User: What chemical problem does the YjcQ protein from Burkholderiales pose for a binder?

Model: The site combines a strand and neighbouring loops, mixing exposed backbone, hydrophobic side chains and charges. A binder has to cover the greasy parts while finding partners for the polar groups it buries. All structures and binding outcomes here are computed, not measured.

User: The target sequence is: MKRDWDLIRQQLTDIEEDRDVFVDIPKSPRWLDGETEAQYQEKIREYFATSNRICGHVELLAEAGYIEGIKIIRDSTGECHWAITTPRLTMTGHDLLDTMRSNSVWTAVKDIAKKKGIDLTFEVIKQLTGLALKQVVGS

The starting minibinder is: SKELKEELVALAEKLAELMPDNEPAQSLAEVVKKGVKDDKLSEKELKQLMSNVRSIVRPYYSDEAYETGEKMMDVMDKLLA

This is the structural model for those sequences.
């Protein structure tokens, strides 16, 4: 799974503001009367794609030490489950969010990275934030 | 109210009974019982419990488990009102 830095930014923001990071995960599709197997399997693929993307990023943030108080549990069927206790950003989670907090600065960071052909990492984001801030403030 | 909190406990225990092989459902029932006993179901805790219930019943297990989860959501919505 490739890191989606826009999703990471959204998840860190949601946790800081006590919002549910899992709100967009739907309930498991059911096979409805009149559906073909192909129609049902497409619904299942979309369900897992959404669930795995959201839960996978929350899991990465927890493993990296950016967040606490959320556990991702994977069962043998491929289902991701979550358990929320005391969700919060860690100090390093706050530091990461601070580098991408402004919409205009964050958009500029992405634009600079795209123009230079650079993949985003935390270190790259920190460096590009300084350049992006000069561009936004200088406008 | 006290009645809504008792109903929430009963529903959480029912969900755990319906899903005996589901550890999150077992843990949820214990958290709800302790939260009611200790009077520690703030707005924040209720919203977290609602998300945890969604996680448990999001995969289809049975119609009764799904309906129990929906009833729990309704009770917690009333507690938040």
């Amino acid at each position: 799974m490739k890191r989606d830095w826009d999703l990471i930014r959204q998840q860190l923001t949601d946790i800081e503001e006590d919002r549910d990071v899992f709100v967009d995960i739907p309930k498991s599709p059911r096979w409805l009367d009149g559906e073909t197997e192909a129609q049902y399997q497409e619904k299942i693929r979309e369900y897992f794609a959404t669930s795995n993307r959201i839960c996978g990023h929350v899991e990465l943030l927890a493993e990296a030490g950016y967040i606490e108080g959320i556990k991702i549990i994977r069962d043998s069927t491929g289902e991701c489950h979550w358990a929320i206790t005391t969700p919060r950003l860690t100090m390093t989670g706050h530091d990461l969010l601070d580098t991408m907090r402004s919409n205009s600065v964050w958009t500029a960071v992405k634009d600079i990275a795209k123009k230079k052909g650079i993949d985003l990492t935390f270190e790259v984001i920190k460096q590009l934030t300084g350049l992006a801030l000069k561009q936004v403030v200088g406008s | 109210s006290k009645e809504l909190k008792e109903e929430l406990v009963a529903l959480a225990e029912k969900l755990a009974e319906l899903m005996p092989d589901n550890e999150p459902a077992q843990s949820l029932a214990e958290v709800v019982k302790k939260g009611v006993k200790d009077d520690k179901l703030s707005e924040k805790e209720l919203k977290q419990l609602m998300s945890n219930v969604r996680s448990i019943v999001r995969p289809y297990y049975s119609d009764e488990a799904y309906e129990t989860g929906e009833k729990m959501m309704d009770v917690m919505d009333k507690l938040l009102a």

Each step edits the best binder so far, the reference. In the first, N52→I replaces a helix 3 asparagine that packs against target A83 and I84 and hydrogen-bonds to the I84 backbone. Is it expected to increase affinity?

Model: No, a large decrease is expected, and no reliable binding arrangement emerges. Isoleucine's side chain cannot hydrogen-bond, so the target backbone probably loses an important partner.

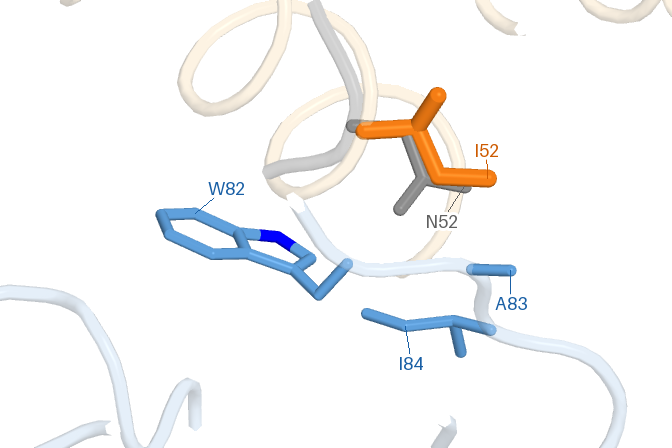
Binder N52→I near target W82, A83 and I84, with the old side chain gray, the new one orange and target residues blue. Only one of the repeated predictions is pictured each time, with dashes for its possible hydrogen bonds; the text goes by what most predictions agree on, which may be fewer bonds.

User: Next, N52→I comes with R54→L. That helix 3 arginine forms a salt bridge with target D20, bonds to the F22 backbone and rests against W82. Does the pair favour binding?

Model: It strongly disfavours predicted binding, again leaving the placement uncertain. N52→I does that alone, so the leucine's effect is unknown.

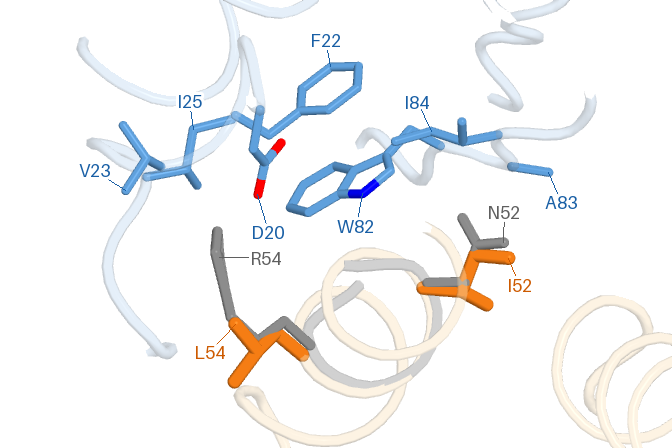
R54→L and N52→I, laid onto the earlier pose, with target D20, F22, W82 and I84.

User: Q48→I replaces a helix 3 glutamine lying against target I84 and P87. Should I expect binding to stay intact or change?

Model: Expect a change for the better. Isoleucine touches the same two residues, and its hydrocarbon probably suits that nonpolar patch better than an amide. This becomes the reference.

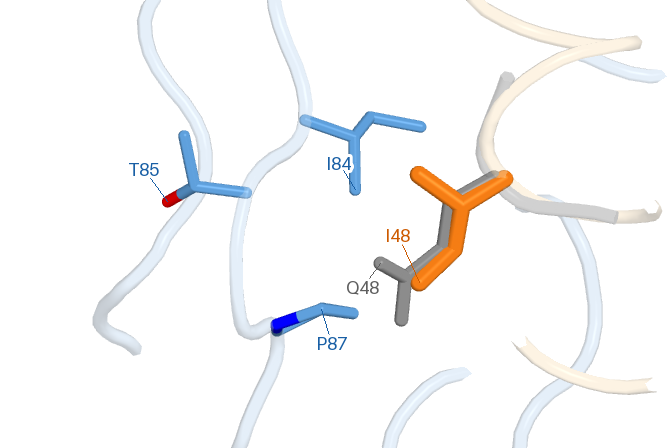
Q48→I beside target I84, T85 and P87.

User: R58→Q alters the loop after helix 3. The arginine touches target I25, P26, K27 and W82, hydrogen-bonds to Y47 and the S28 and C80 backbones, and pairs with E79. Does this make a weaker binder?

Model: No, a stronger one is predicted, and the edit is kept. Glutamine gives up the salt bridge, bonds to the target's P26 backbone and touches K27, S28 and Y47. Binder S55 gains a backbone hydrogen bond with target H81. Perhaps the helix settles better without bulky arginine, though the contacts alone don't explain the gain.

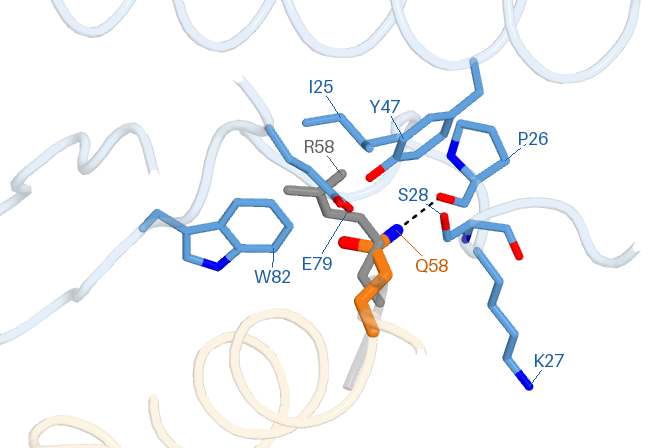
R58→Q among target P26, K27, S28, Y47 and E79.

User: Now Q58→K replaces that glutamine, while P59→D replaces a loop proline resting on target H81. Do they compromise binding relative to the reference?

Model: No, they are a predicted improvement, and both carry forward. Lysine restores the salt bridge to target E79, the bonds to Y47, S28 and C80, and packing against I25 and W82. Aspartate hydrogen-bonds to target H81, despite sitting near acidic D75 and E79. Lysine may supply arginine's charge with less bulk, but neither edit can be credited alone.

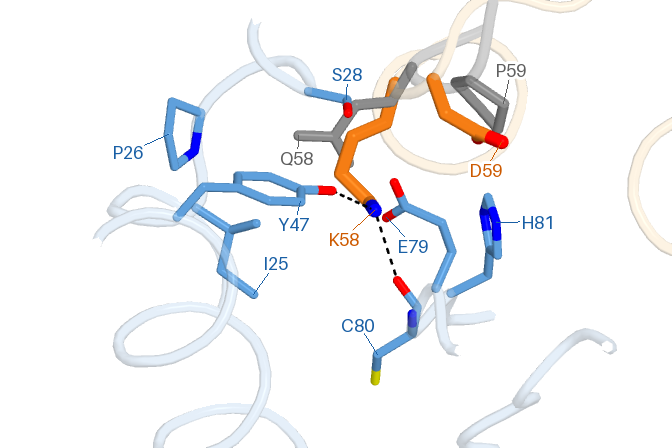
Q58→K and P59→D with target Y47, E79, C80 and H81.

User: V31→N changes a helix 2 valine with no lasting target contact. Is affinity expected to rise?

Model: No, essentially no change is expected. Asparagine also stays clear of the target, which probably explains why. The reference stands.

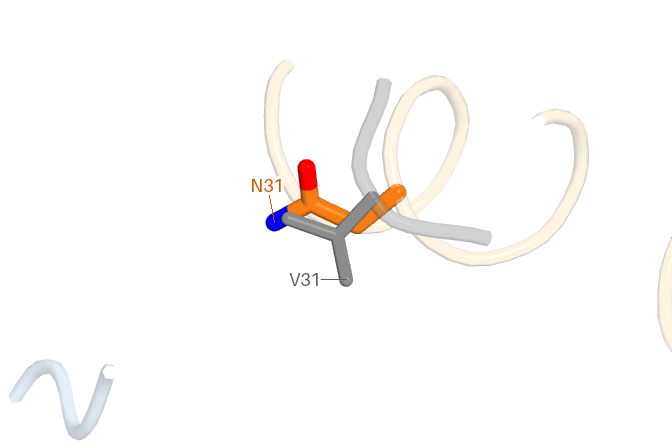
V31→N, with no target residue close enough to draw.

User: R54→F removes the arginine that now pairs with target D20, bonds to the F22 and I25 backbones and touches W82. Does it favour or disfavour binding?

Model: Neither, by prediction, so arginine stays. Phenylalanine packs against target P26, K27 and W82. Binder D63 gains a salt bridge to target R30, while binder E70 loses one to target K27. The new packing plausibly offsets the lost polar bonds.

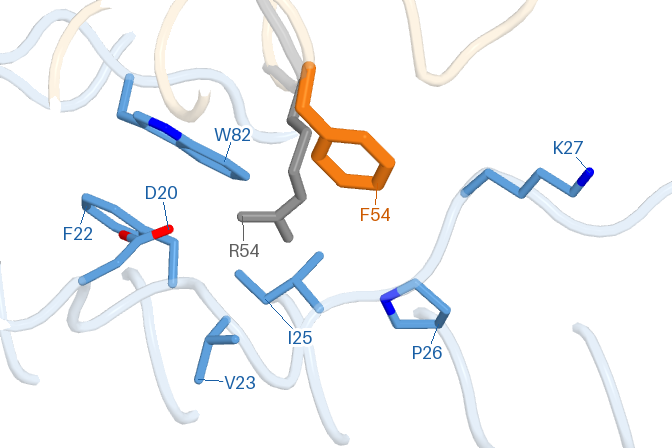
R54→F among target D20, P26, K27 and W82.

User: N52→D replaces the asparagine bonded to target I84, and E70→Q neutralises the helix 4 partner of target K27. Should binding stay intact?

Model: It is predicted to change greatly for the worse, with no dependable pose. Aspartate has asparagine's shape but lacks its hydrogen-bond donor, a likely cause. The missing salt bridge could also contribute.

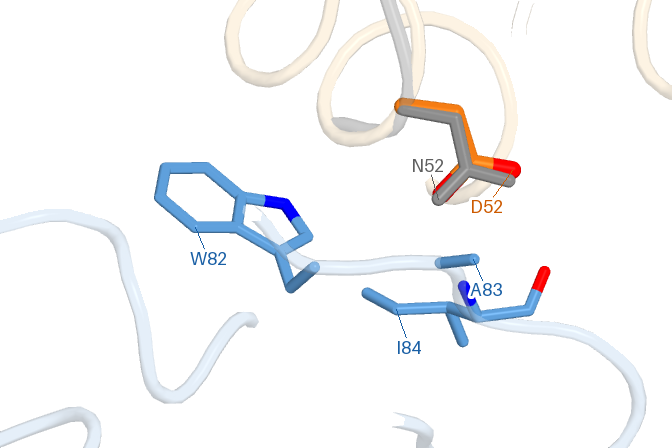
N52→D, laid onto the earlier pose, beside target W82, A83 and I84.

User: V31→N returns with D77→N in helix 4. Neither original residue holds a target contact. Is this binder weaker?

Model: No, predicted binding is about the same. Neither asparagine engages the target, so the charge removed seems unimportant to the interface. Neither edit is kept.

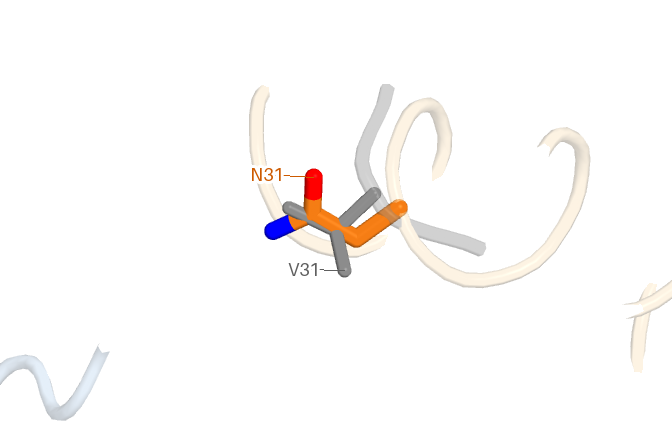
V31→N, with no target residue within drawing range.

User: S27→E and V31→N change two helix 2 residues, both without steady target contacts. Do they compromise binding?

Model: No, the prediction roughly matches the reference, which stays. The added negative charge finds no target partner, and neither does the asparagine.

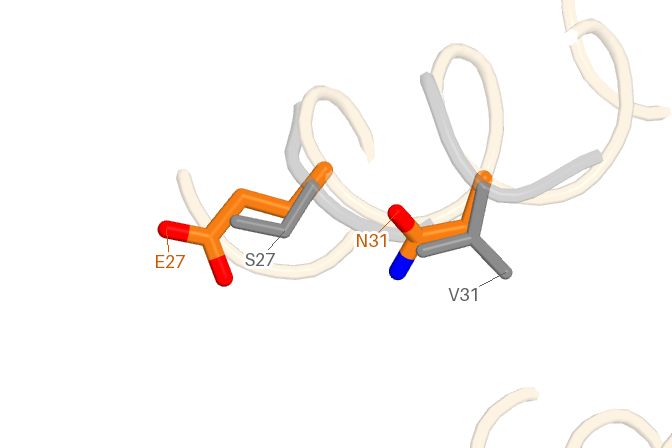
S27→E and V31→N, with no target residue near enough to show.

User: N52→K puts a long, positive side chain where asparagine bonds to and packs against target I84. Is an increase in affinity expected?

Model: No, a large decrease is expected. Lysine only grazes I84. Binder R54 loses its bonds to the target's F22 and I25 backbones, and binder K58 leaves I25. New contacts from R54 to target V23 and D63 to target R30 apparently cannot compensate. Lysine can donate hydrogen bonds, so the position probably also needs asparagine's short reach.

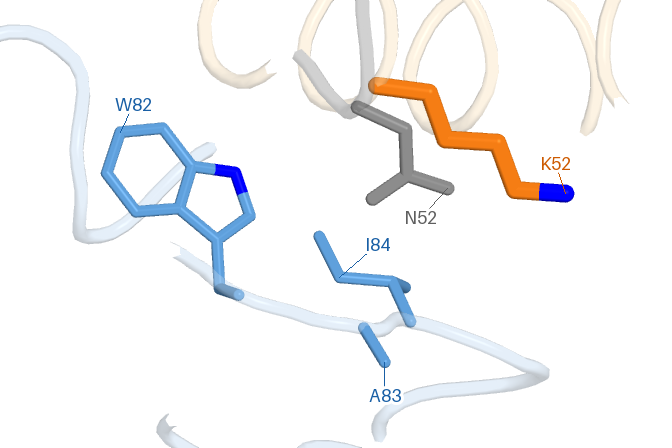
N52→K next to target W82, A83 and I84.

User: What about V31→N with M76→L in helix 4, where neither old residue keeps contact with the target? Is binding favoured?

Model: It is neither favoured nor disfavoured in the prediction. Both replacements remain outside the interface, and leucine is a conservative substitute for methionine. The reference is unchanged.

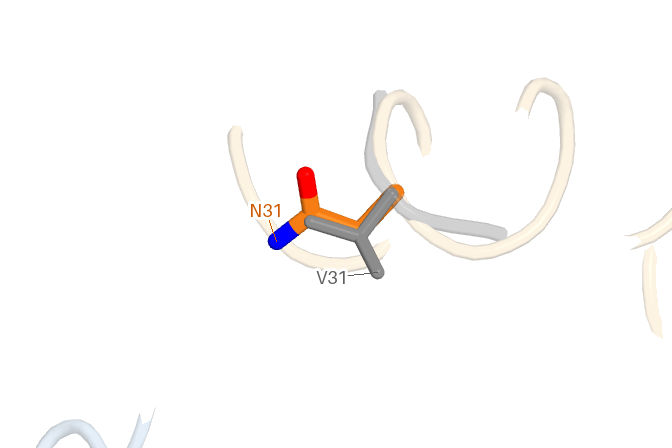
V31→N, shown without target residues because none is close enough.

User: D59→G removes the aspartate that bonds to target H81 and sits near D75 and E79. Does binding stay intact?

Model: Expect it to stay intact, though glycine is not adopted. It merely brushes target S28 and E79, and binder K58 loses contact with target K27. Relief from charge repulsion may balance the lost interactions.

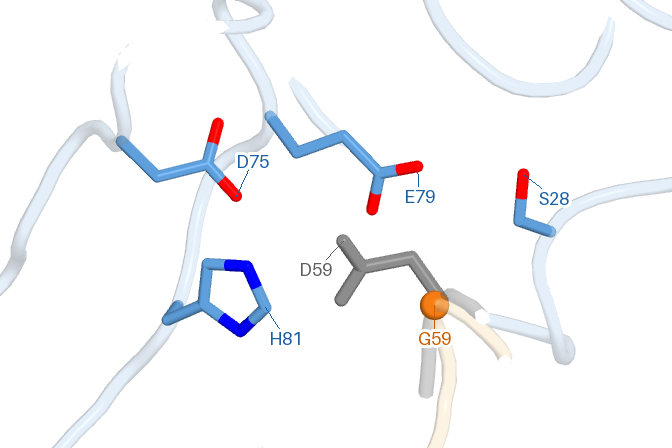
D59→G near target S28, D75, E79 and H81.

User: S51→D replaces a helix 3 serine that hydrogen-bonds to target D20 and W82. With it, Y66→W replaces a helix 4 tyrosine that bonds to and packs against target K27. Is the binder weaker?

Model: Yes, it is predicted to be much weaker. Aspartate retains the backbone bond to W82 but loses serine's side-chain bonds and presses against target D20, like charge against like. Tryptophan lies on target R30 instead of K27. Repulsion is a plausible cause, but either edit could be responsible.

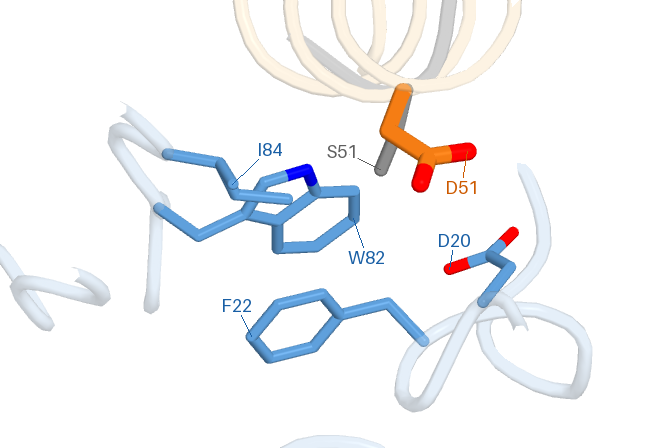
S51→D among target D20, F22, W82 and I84.

User: K44→I and S55→R both change helix 3. The lysine pairs with target D18, while the serine bonds to the target's H81 and W82 backbones and packs against W82. Is binding compromised?

Model: Yes, severely, according to the prediction. The binder adopts a different pose, with isoleucine on target S102 and arginine on target K126. Arginine may not fit where serine nestles against the strand, though losing the D18 salt bridge could matter too.

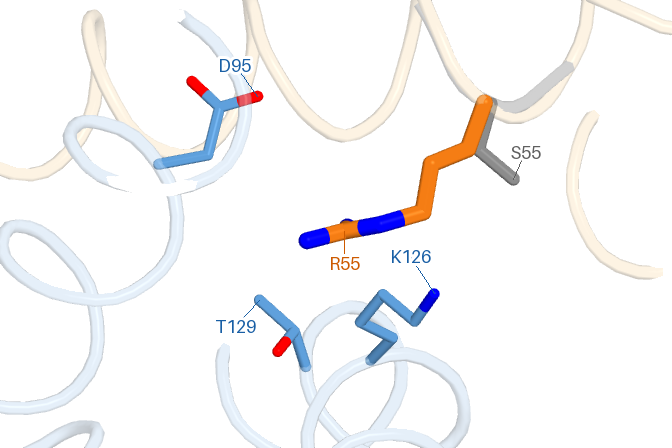
S55→R near target D95, K126 and T129, with the old binder laid onto the new pose.

User: D59→N takes the charge off the residue bonded to target H81, near D75 and E79. Should affinity increase?

Model: No, little change is expected. Asparagine keeps the H81 bond and the packing on E79, while binder K58 loses contact with target I25. Together with the glycine result, this suggests the negative charge matters little overall. Aspartate stays.

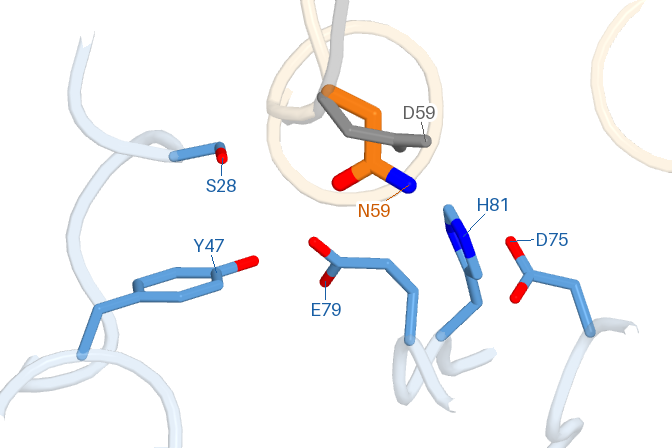
D59→N near target D75, E79 and H81.

User: Which design comes out best?

Model: The one from step five, carrying Q48→I, R58→K and P59→D. It is predicted to bind far better than the start, with a confidently modelled interface.

Its sequence is: SKELKEELVALAEKLAELMPDNEPAQSLAEVVKKGVKDDKLSEKELKILMSNVRSIVKDYYSDEAYETGEKMMDVMDKLLA

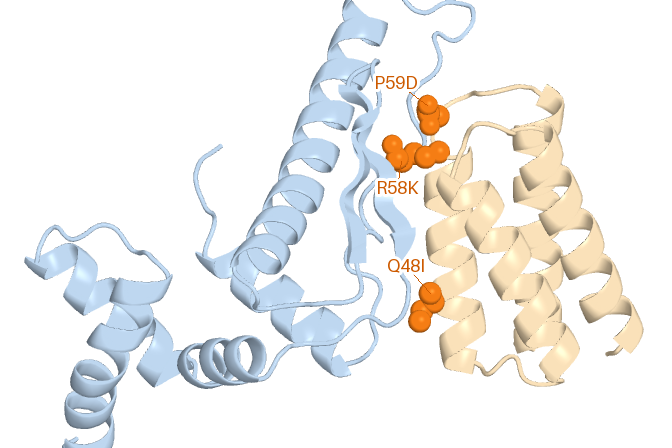
The final complex, with the target pale blue, the binder pale orange and side chains that differ from the start as orange spheres.

User: So what does this target want from a binder?

Model: The predictions favour a helix laid along the target's H81 to I84 strand. Binder position 52 most clearly needs asparagine, bonded to the I84 backbone, and position 48 prefers a hydrophobic side chain against I84 and P87. The best design also has lysine at 58 reaching target E79 and Y47, although glutamine there outperforms arginine too.

Small, polar serines at binder positions 51 and 55 seem worth keeping, as do binder K44 against target D18 and binder Y66 and E70 against target K27, but these were only changed in pairs. Position 54 accepts arginine or phenylalanine, and 59 accepts aspartate, asparagine or glycine. The edits away from the interface offer no predicted gain.

The predictions argue against replacing N52 and, less certainly, against an acid at 51 facing target D20 or a bulky side chain at 55.